# Side-chain swaps in a nanobody against a carboxypeptidase regulatory-like domain

The target is a carboxypeptidase regulatory-like domain-containing protein from Planctomycetes bacterium Pan216.

Target sequence: MKGLARRRVVGLLLLGLALPACGELMQPSTYPVSGTVTYNGDPLREGVITFHPDNGRAAYGRIKNGHIVDVTTFREGDGALPGHHRVVIEASTEDPNDPFNSFSMLPIEYASPGTSGLEAELTSARGNTLSFELTDREQ

Starting nanobody, numbered sequentially along the chain: EVQLVESGGGLVQAGESLRLSCAASGSLTGATAAGWYRQPPGKQREGVAAILFLNRLVYAESVKGRFAISKANAKNTVYLQMNSLRPEDTAVYYCKVNIGRTQYWGQGTQVTVSS

Predicted complex (target, then binder):
């Protein structure tokens, strides 16, 4: 993997980026992602969401007041790769009795792509708007 | 079940440094808290330093600027670098990790700082 070519960002410094195969590597296209997350029917106030594609780089976003925002793969806010993703959602709350501790608000299964059961099919069309309704799970 | 094993304690002179390690038997991915507590002789256990959700660092006022907490997820290990040690830092130091809805504690390692 060593093509040159990357070109675009530094140099241009402006030519950007990353690196492989034959010829110059191009950063793959990503597409906006938005949506909502609830836990037991209530908007999830704060959290982190990760989109793990079958192939390629994962995207990371934040959850604020039940809304998925700032989903990022390569450049801030650029969204996620198209295709099938396994999704991870994590949220925590402070321990009121111990400032050196915090607790997960969600069942641990949601923190792993192999156990979360959360999926998304993302497309190149605008409006990848998702809805995740999280619940307590049988332990 | 995750087991935590602390190491790196011992007897040192005031002003010296120690590095504590806490090795976990399982992945620390998904931990909402990883940190160190200590129990000085004759006193209640107190928090020392922690890495909380979103990598927010918390330190006890008495150790700020002298101690630094870190973790290496690839090694399932949490560290506490303790610089400029004082006799009042003498304690048994315990590692604690919160994974899912469960808290795990190590058995502790003794740190003794002689003047």
């Amino acid at each position: 993997m060593k093509g040159l070519a990357r070109r675009r960002v530094v140099g241009l410094l402006l030519l950007g980026l990353a690196l492989p195969a034959c010829g110059e590597l191009m950063q793959p296209s990503t597409y906006p992602v938005s949506g909502t997350v609830t836990y037991n029917g209530d908007p999830l106030r704060e959290g982190v969401i990760t989109f793990h594609p079958d192939n390629g780089r994962a995207a990371y976003g934040r959850i604020k007041n039940g809304h998925i925002v700032d989903v990022t793969t390569f450049r801030e806010g650029d969204g996620a790769l198209p295709g099938h993703h396994r999704v991870v959602i994590e949220a925590s709350t402070e321990d009121p009795n111990d400032p050196f501790n915090s607790f997960s608000m969600l069942p641990i299964e949601y923190a792993s792509p192999g156990t979360s059961g959360l999926e998304a099919e993302l497309t190149s069309a605008r409006g990848n708007t998702l809805s995740f309704e999280l619940t307590d799970r049988e332990q | 079940e995750v087991q935590l094993v602390e190491s790196g304690g011992g007897l040192v002179q005031a002003g010296e440094s120690l590095r504590l390690s806490c090795a976990a038997s399982g992945s620390l991915t998904g931990a909402t808290a990883a940190g160190w507590y200590r129990q000085p002789p004759g006193k209640q256990r107190e928090g020392v330093a922690a890495i909380l959700f979103l990598n927010r660092l918390v330190y006890a006022e008495s150790v700020k600027g002298r101690f630094a907490i870190s973790k290496a997820n690839a090694k399932n290990t949490v560290y506490l670098q303790m610089n400029s040690l004082r006799p009042e830092d003498t304690a048994v130091y315990y590692c604690k990790v919160n994974i899912g809805r469960t808290q795990y504690w190590g058995q502790g390692t003794q740190v003794t700082v002689s003047s």

All structures and binding outcomes here are computed predictions, not measurements.

## Round 1: T32H + I99L

In the binder's CDR1, T32 hydrogen-bonded to target S102 and lay against F103 and S104. In CDR3, I99 rested on target I108. Together, T32H + I99L helped predicted binding, and both were kept.

H32 retained a backbone bond to target S102 and added a hydrogen bond to S92, while L99 found no stable partner. Binder G100 and R101 gained bonds to the backbone of target S104 and M105. A better-seated CDR3 may explain the gain, but neither swap could be credited alone.

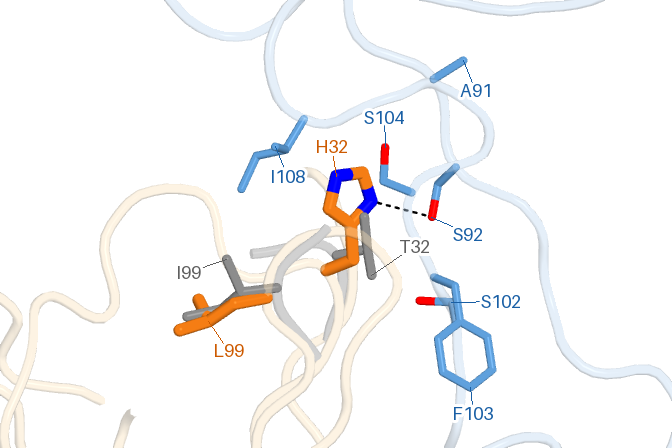
T32H + I99L near target S92, S102, F103, S104 and I108, with old side chains gray, new ones orange and target residues blue. Here and below, any dashes link polar atoms that lie close in one sampled model; the discussion ignores those that don't recur across predictions.

## Round 2: L99N

Binder L99, which had no lasting contact, became a polar asparagine. The modelled complex seemed about as tightly bound, and leucine stayed.

N99 only grazed target I108. Binder R101 lost its polar links to the target, while K96 regained a salt bridge to target D98, so losses and gains may have cancelled.

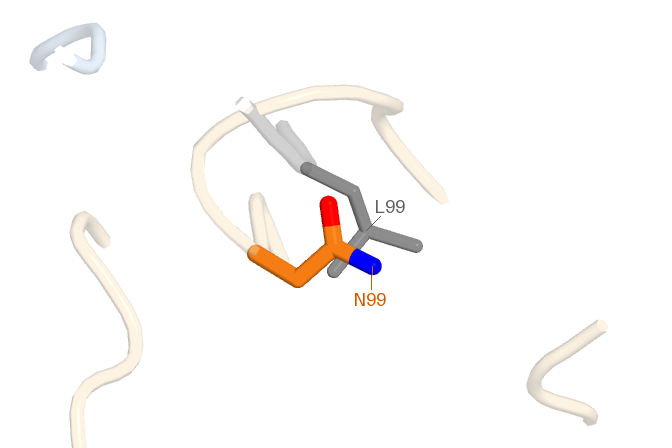
L99N, with no target residue near enough to draw.

## Round 3: F53Y

F53 in the binder's CDR2 lay across target strand residues E90, A91 and S92. With F53Y, the binder was expected to bind less tightly, so the swap was dropped.

Y53 packed only on target S92. The added hydroxyl gained no hydrogen bond and probably pushed the ring out of place.

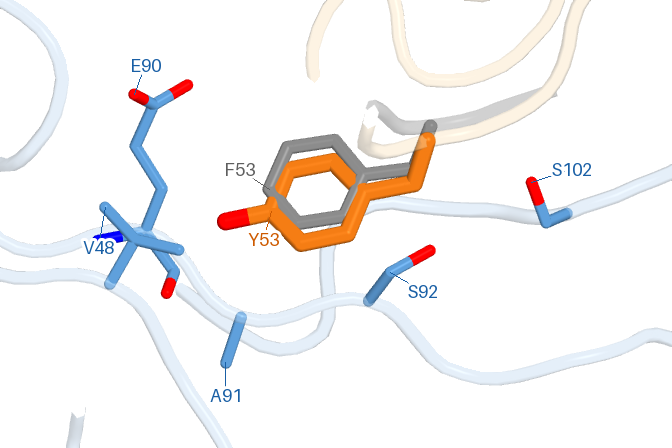
F53Y beside target V48, E90, A91 and S92.

## Round 4: R101F

Binder R101 in CDR3 formed a salt bridge with target D136 and hydrogen bonds to Y39 and the M105 backbone. Once R101F was in the sequence, predicted affinity was higher, and this became the best design so far.

F101 spread over target S104, M105, L106 and P107, and binder L99 settled onto target I108. Covering this largely nonpolar stretch apparently outweighed the lost polar bonds, which at a protein surface must compete with water.

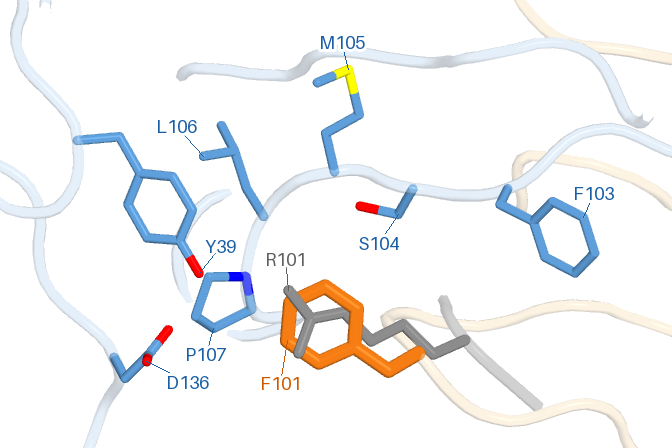
R101F among target Y39, S104, M105, L106, P107 and D136.

## Round 5: F53T

Binder F53, now touching target V48, E90 and S92, was replaced by threonine. This hurt predicted binding severely, and F53 was retained.

T53 hydrogen-bonded to target S92 but gave up the ring's packing, and binder H32 lost its hold on that serine. A small polar side chain evidently could not cover the same surface.

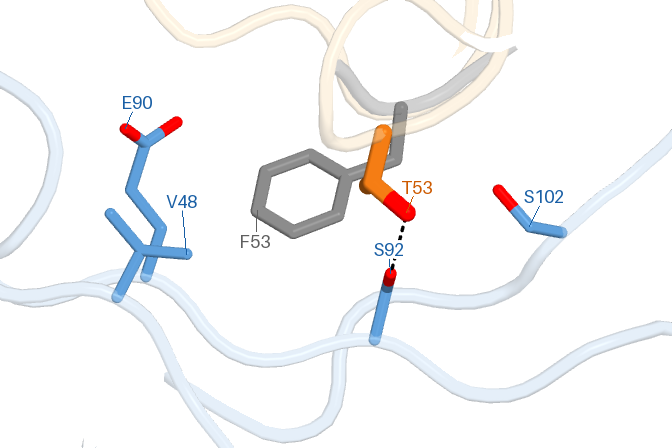
F53T near target V48, E90, S92 and S102.

## Round 6: A33K

A33 in the binder's CDR1 just brushed target F100, N101 and S102. With A33K, the modelled complex seemed far more loosely bound, and the swap was discarded.

No reliable pose emerged, so the new contacts were unknown. A long, charged side chain may simply not fit so close to the target.

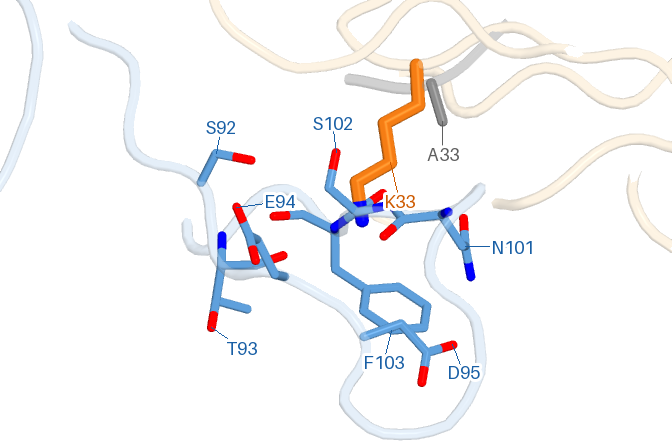
A33K laid onto the earlier design's pose, near target S92, E94, N101 and S102.

## Round 7: F101Y

Binder F101 covered target S104 through P107. With F101Y, the binder was expected to bind less tightly, so phenylalanine stayed.

Y101 hydrogen-bonded to the target's L106 backbone and shifted toward P107 and I108, leaving S104 and M105. Binder L99 lost its contact with target I108. Satisfying the hydroxyl probably drew the ring away from a better seat.

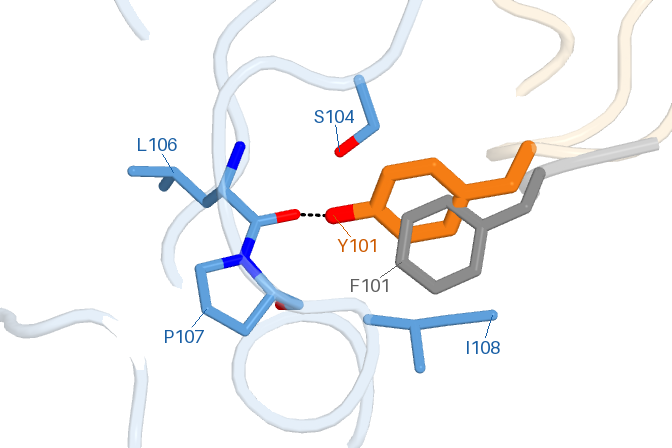
F101Y near target S104, L106, P107 and I108, with the old binder laid onto the new pose.

## Round 8: K96S

Binder K96 in CDR3 hydrogen-bonded to target N101. After K96S, predicted affinity was essentially unchanged, and the swap was not adopted.

S96 made no persistent contact, and small packing changes elsewhere went both ways. The lysine's bond therefore appeared dispensable.

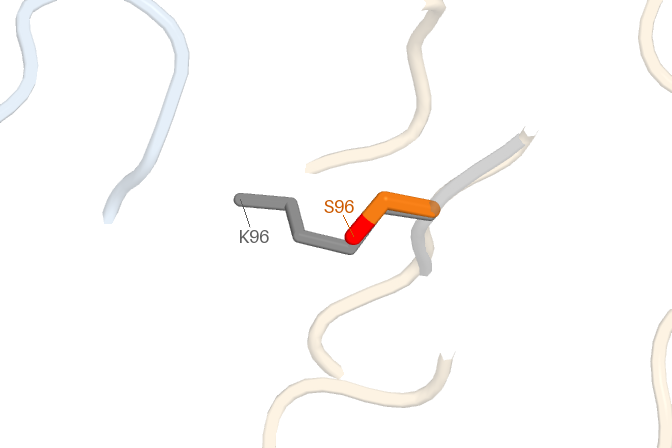
K96S with the old binder laid onto the new pose and no target residue within drawing range.

## Round 9: H32T

Binder H32 bonded to target S92 and S102 and lay against F103 and S104. Restoring the original threonine helped predicted binding, giving a new best design so far.

T32 gave up target S92 but recovered its side-chain bond to the S102 backbone, and binder F53 regained target A91. The smaller residue may have left that ring more room. Histidine had been part of a favorable pair in round 1, yet tested alone in this later design it was the poorer choice.

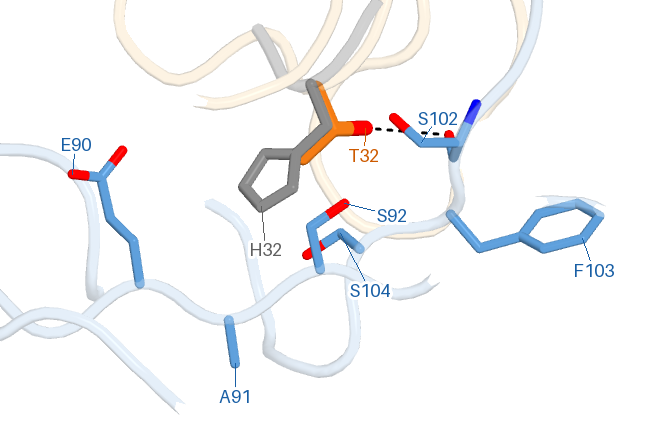
H32T beside target S92, S102, F103 and S104.

## Round 10: A33L + A50V

Binder A33 skimmed target F100 through S102, and A50 in CDR2 rested on target F100. With A33L + A50V, the modelled complex seemed more loosely bound, and both alanines stayed.

L33 packed on target N101 and V50 on F100. However, binder T32 and Y37 lost bonds to the target backbone, and L52 lost target N101. The extra bulk probably displaced this target loop, though either swap could have been responsible.

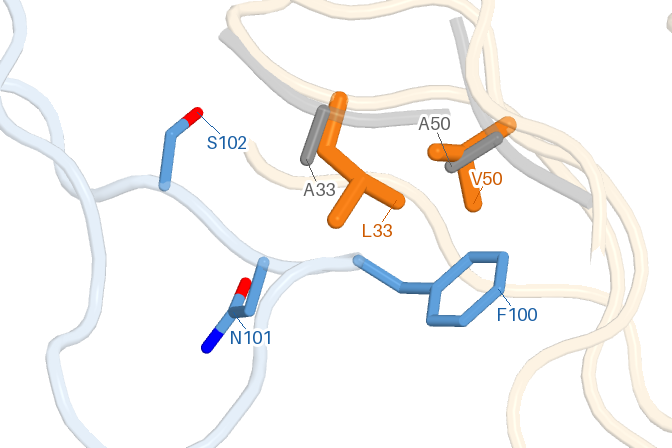
A33L + A50V against target F100, N101 and S102.

## Round 11: F53N

Binder F53 spanned target V48, E90, A91 and S92. With F53N, the binder was expected to bind less tightly, and the swap was set aside.

N53 touched and hydrogen-bonded to target S92 alone, while binder T32 and Y37 lost backbone-mediated bonds. As with threonine, a polar bond seemed a poor trade for broad packing.

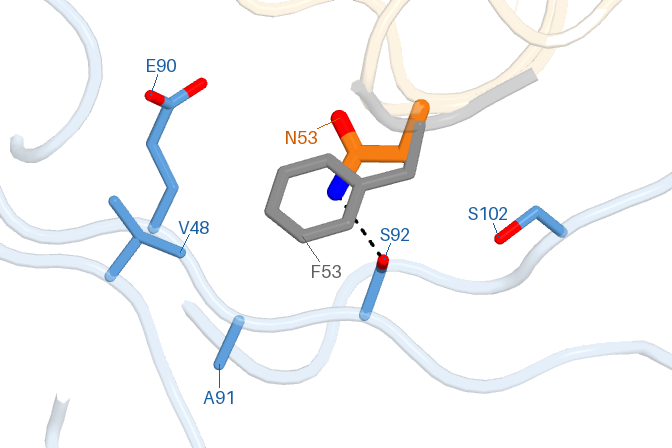
F53N near target V48, E90, A91 and S92.

## Round 12: Q103E

Binder Q103 in CDR3 made only glancing contact with target N101. Once Q103E was in place, predicted affinity was about the same, so glutamine remained.

E103 was equally peripheral, which probably explains why its charge mattered little.

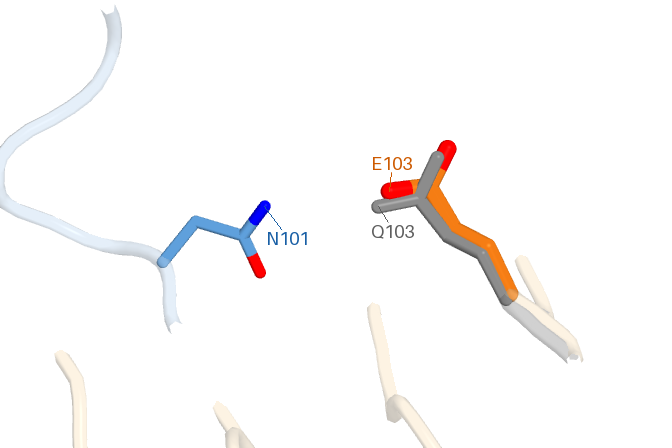
Q103E beside target N101.

## Round 13: A33H + G100W

Binder A33 lightly touched target F100 through S102, and binder G100 in CDR3 lightly touched target S104, L106 and I108. A33H + G100W hurt predicted binding badly, and neither was kept.

The complex had no trustworthy pose. Both swaps put rings where little or no side chain had been, so crowding was plausible at either site.

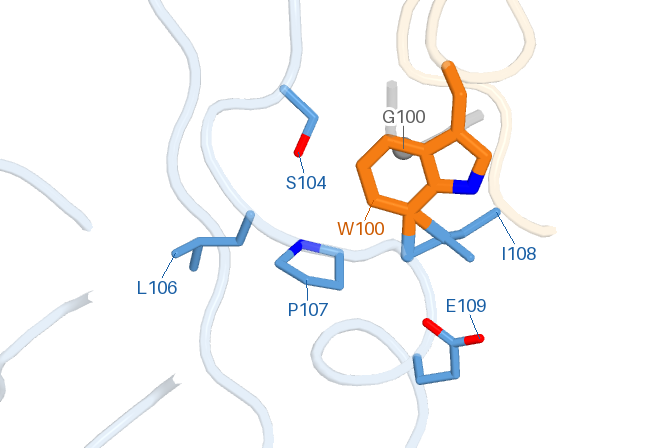
G100W near target S104, L106, P107 and I108.

## Round 14: G30D + F101L

G30 in the binder's CDR1 sat at the edge of target E90, I108 and A111, while binder F101 lay on target M105, L106 and P107. With G30D + F101L, the modelled complex seemed much more loosely bound, and the pair was rejected.

D30 packed on target A111 but brought its negative charge close to E90. L101 merely grazed target S104 and L106. Repulsion and lost packing may both have contributed.

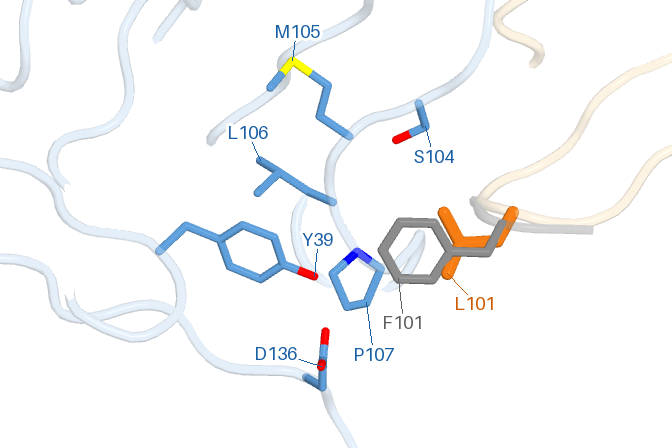
F101L near target S104, M105, L106 and P107.

## Round 15: V58I

Binder V58 in CDR2 packed on target F100. With V58I, the binder was expected to bind about as tightly, and valine stayed.

I58 kept that contact and also reached target P99, apparently adding too little to matter.

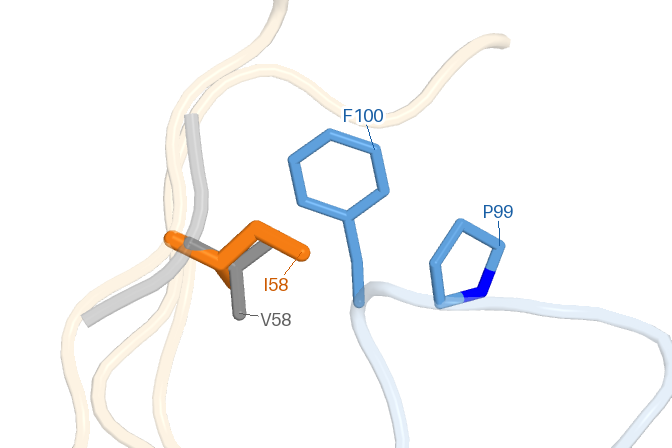
V58I against target P99 and F100.

## The final design

The best design overall came from round 9 and differed from the start by I99L + R101F. It had a confidently modelled interface and was predicted to bind far more tightly than the starting nanobody.

Final sequence: EVQLVESGGGLVQAGESLRLSCAASGSLTGATAAGWYRQPPGKQREGVAAILFLNRLVYAESVKGRFAISKANAKNTVYLQMNSLRPEDTAVYYCKVNLGFTQYWGQGTQVTVSS

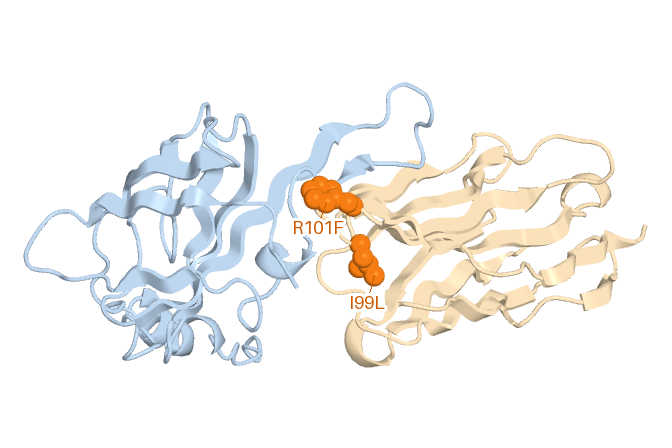
The final complex, with the target pale blue, the binder pale orange and side chains that differ from the start as orange spheres.

## What this target wants from a binder

The predictions favor phenylalanine at two binder positions: 53, over target V48 and E90 through S92, and 101, over target M105 through P107. Tyrosine was poorer at both, as were small polar residues at 53 and arginine at 101.

Between these patches, they favor threonine at binder position 32, bonded to the target's S102 backbone. Binder Y37, A50, L52, V58 and N98 held the target loop and strand from D98 to S102, and R56 paired with target E94, though most of these were never tested singly. Binder positions 58, 96, 99 and 103 tolerated the individual swaps tried.

The predictions favor keeping binder A33 small, since every design that enlarged it fared worse. More tentatively, because the evidence came from paired swaps, they argue against bulk at binder positions 50 and 100 and against a negative charge at position 30, next to target E90.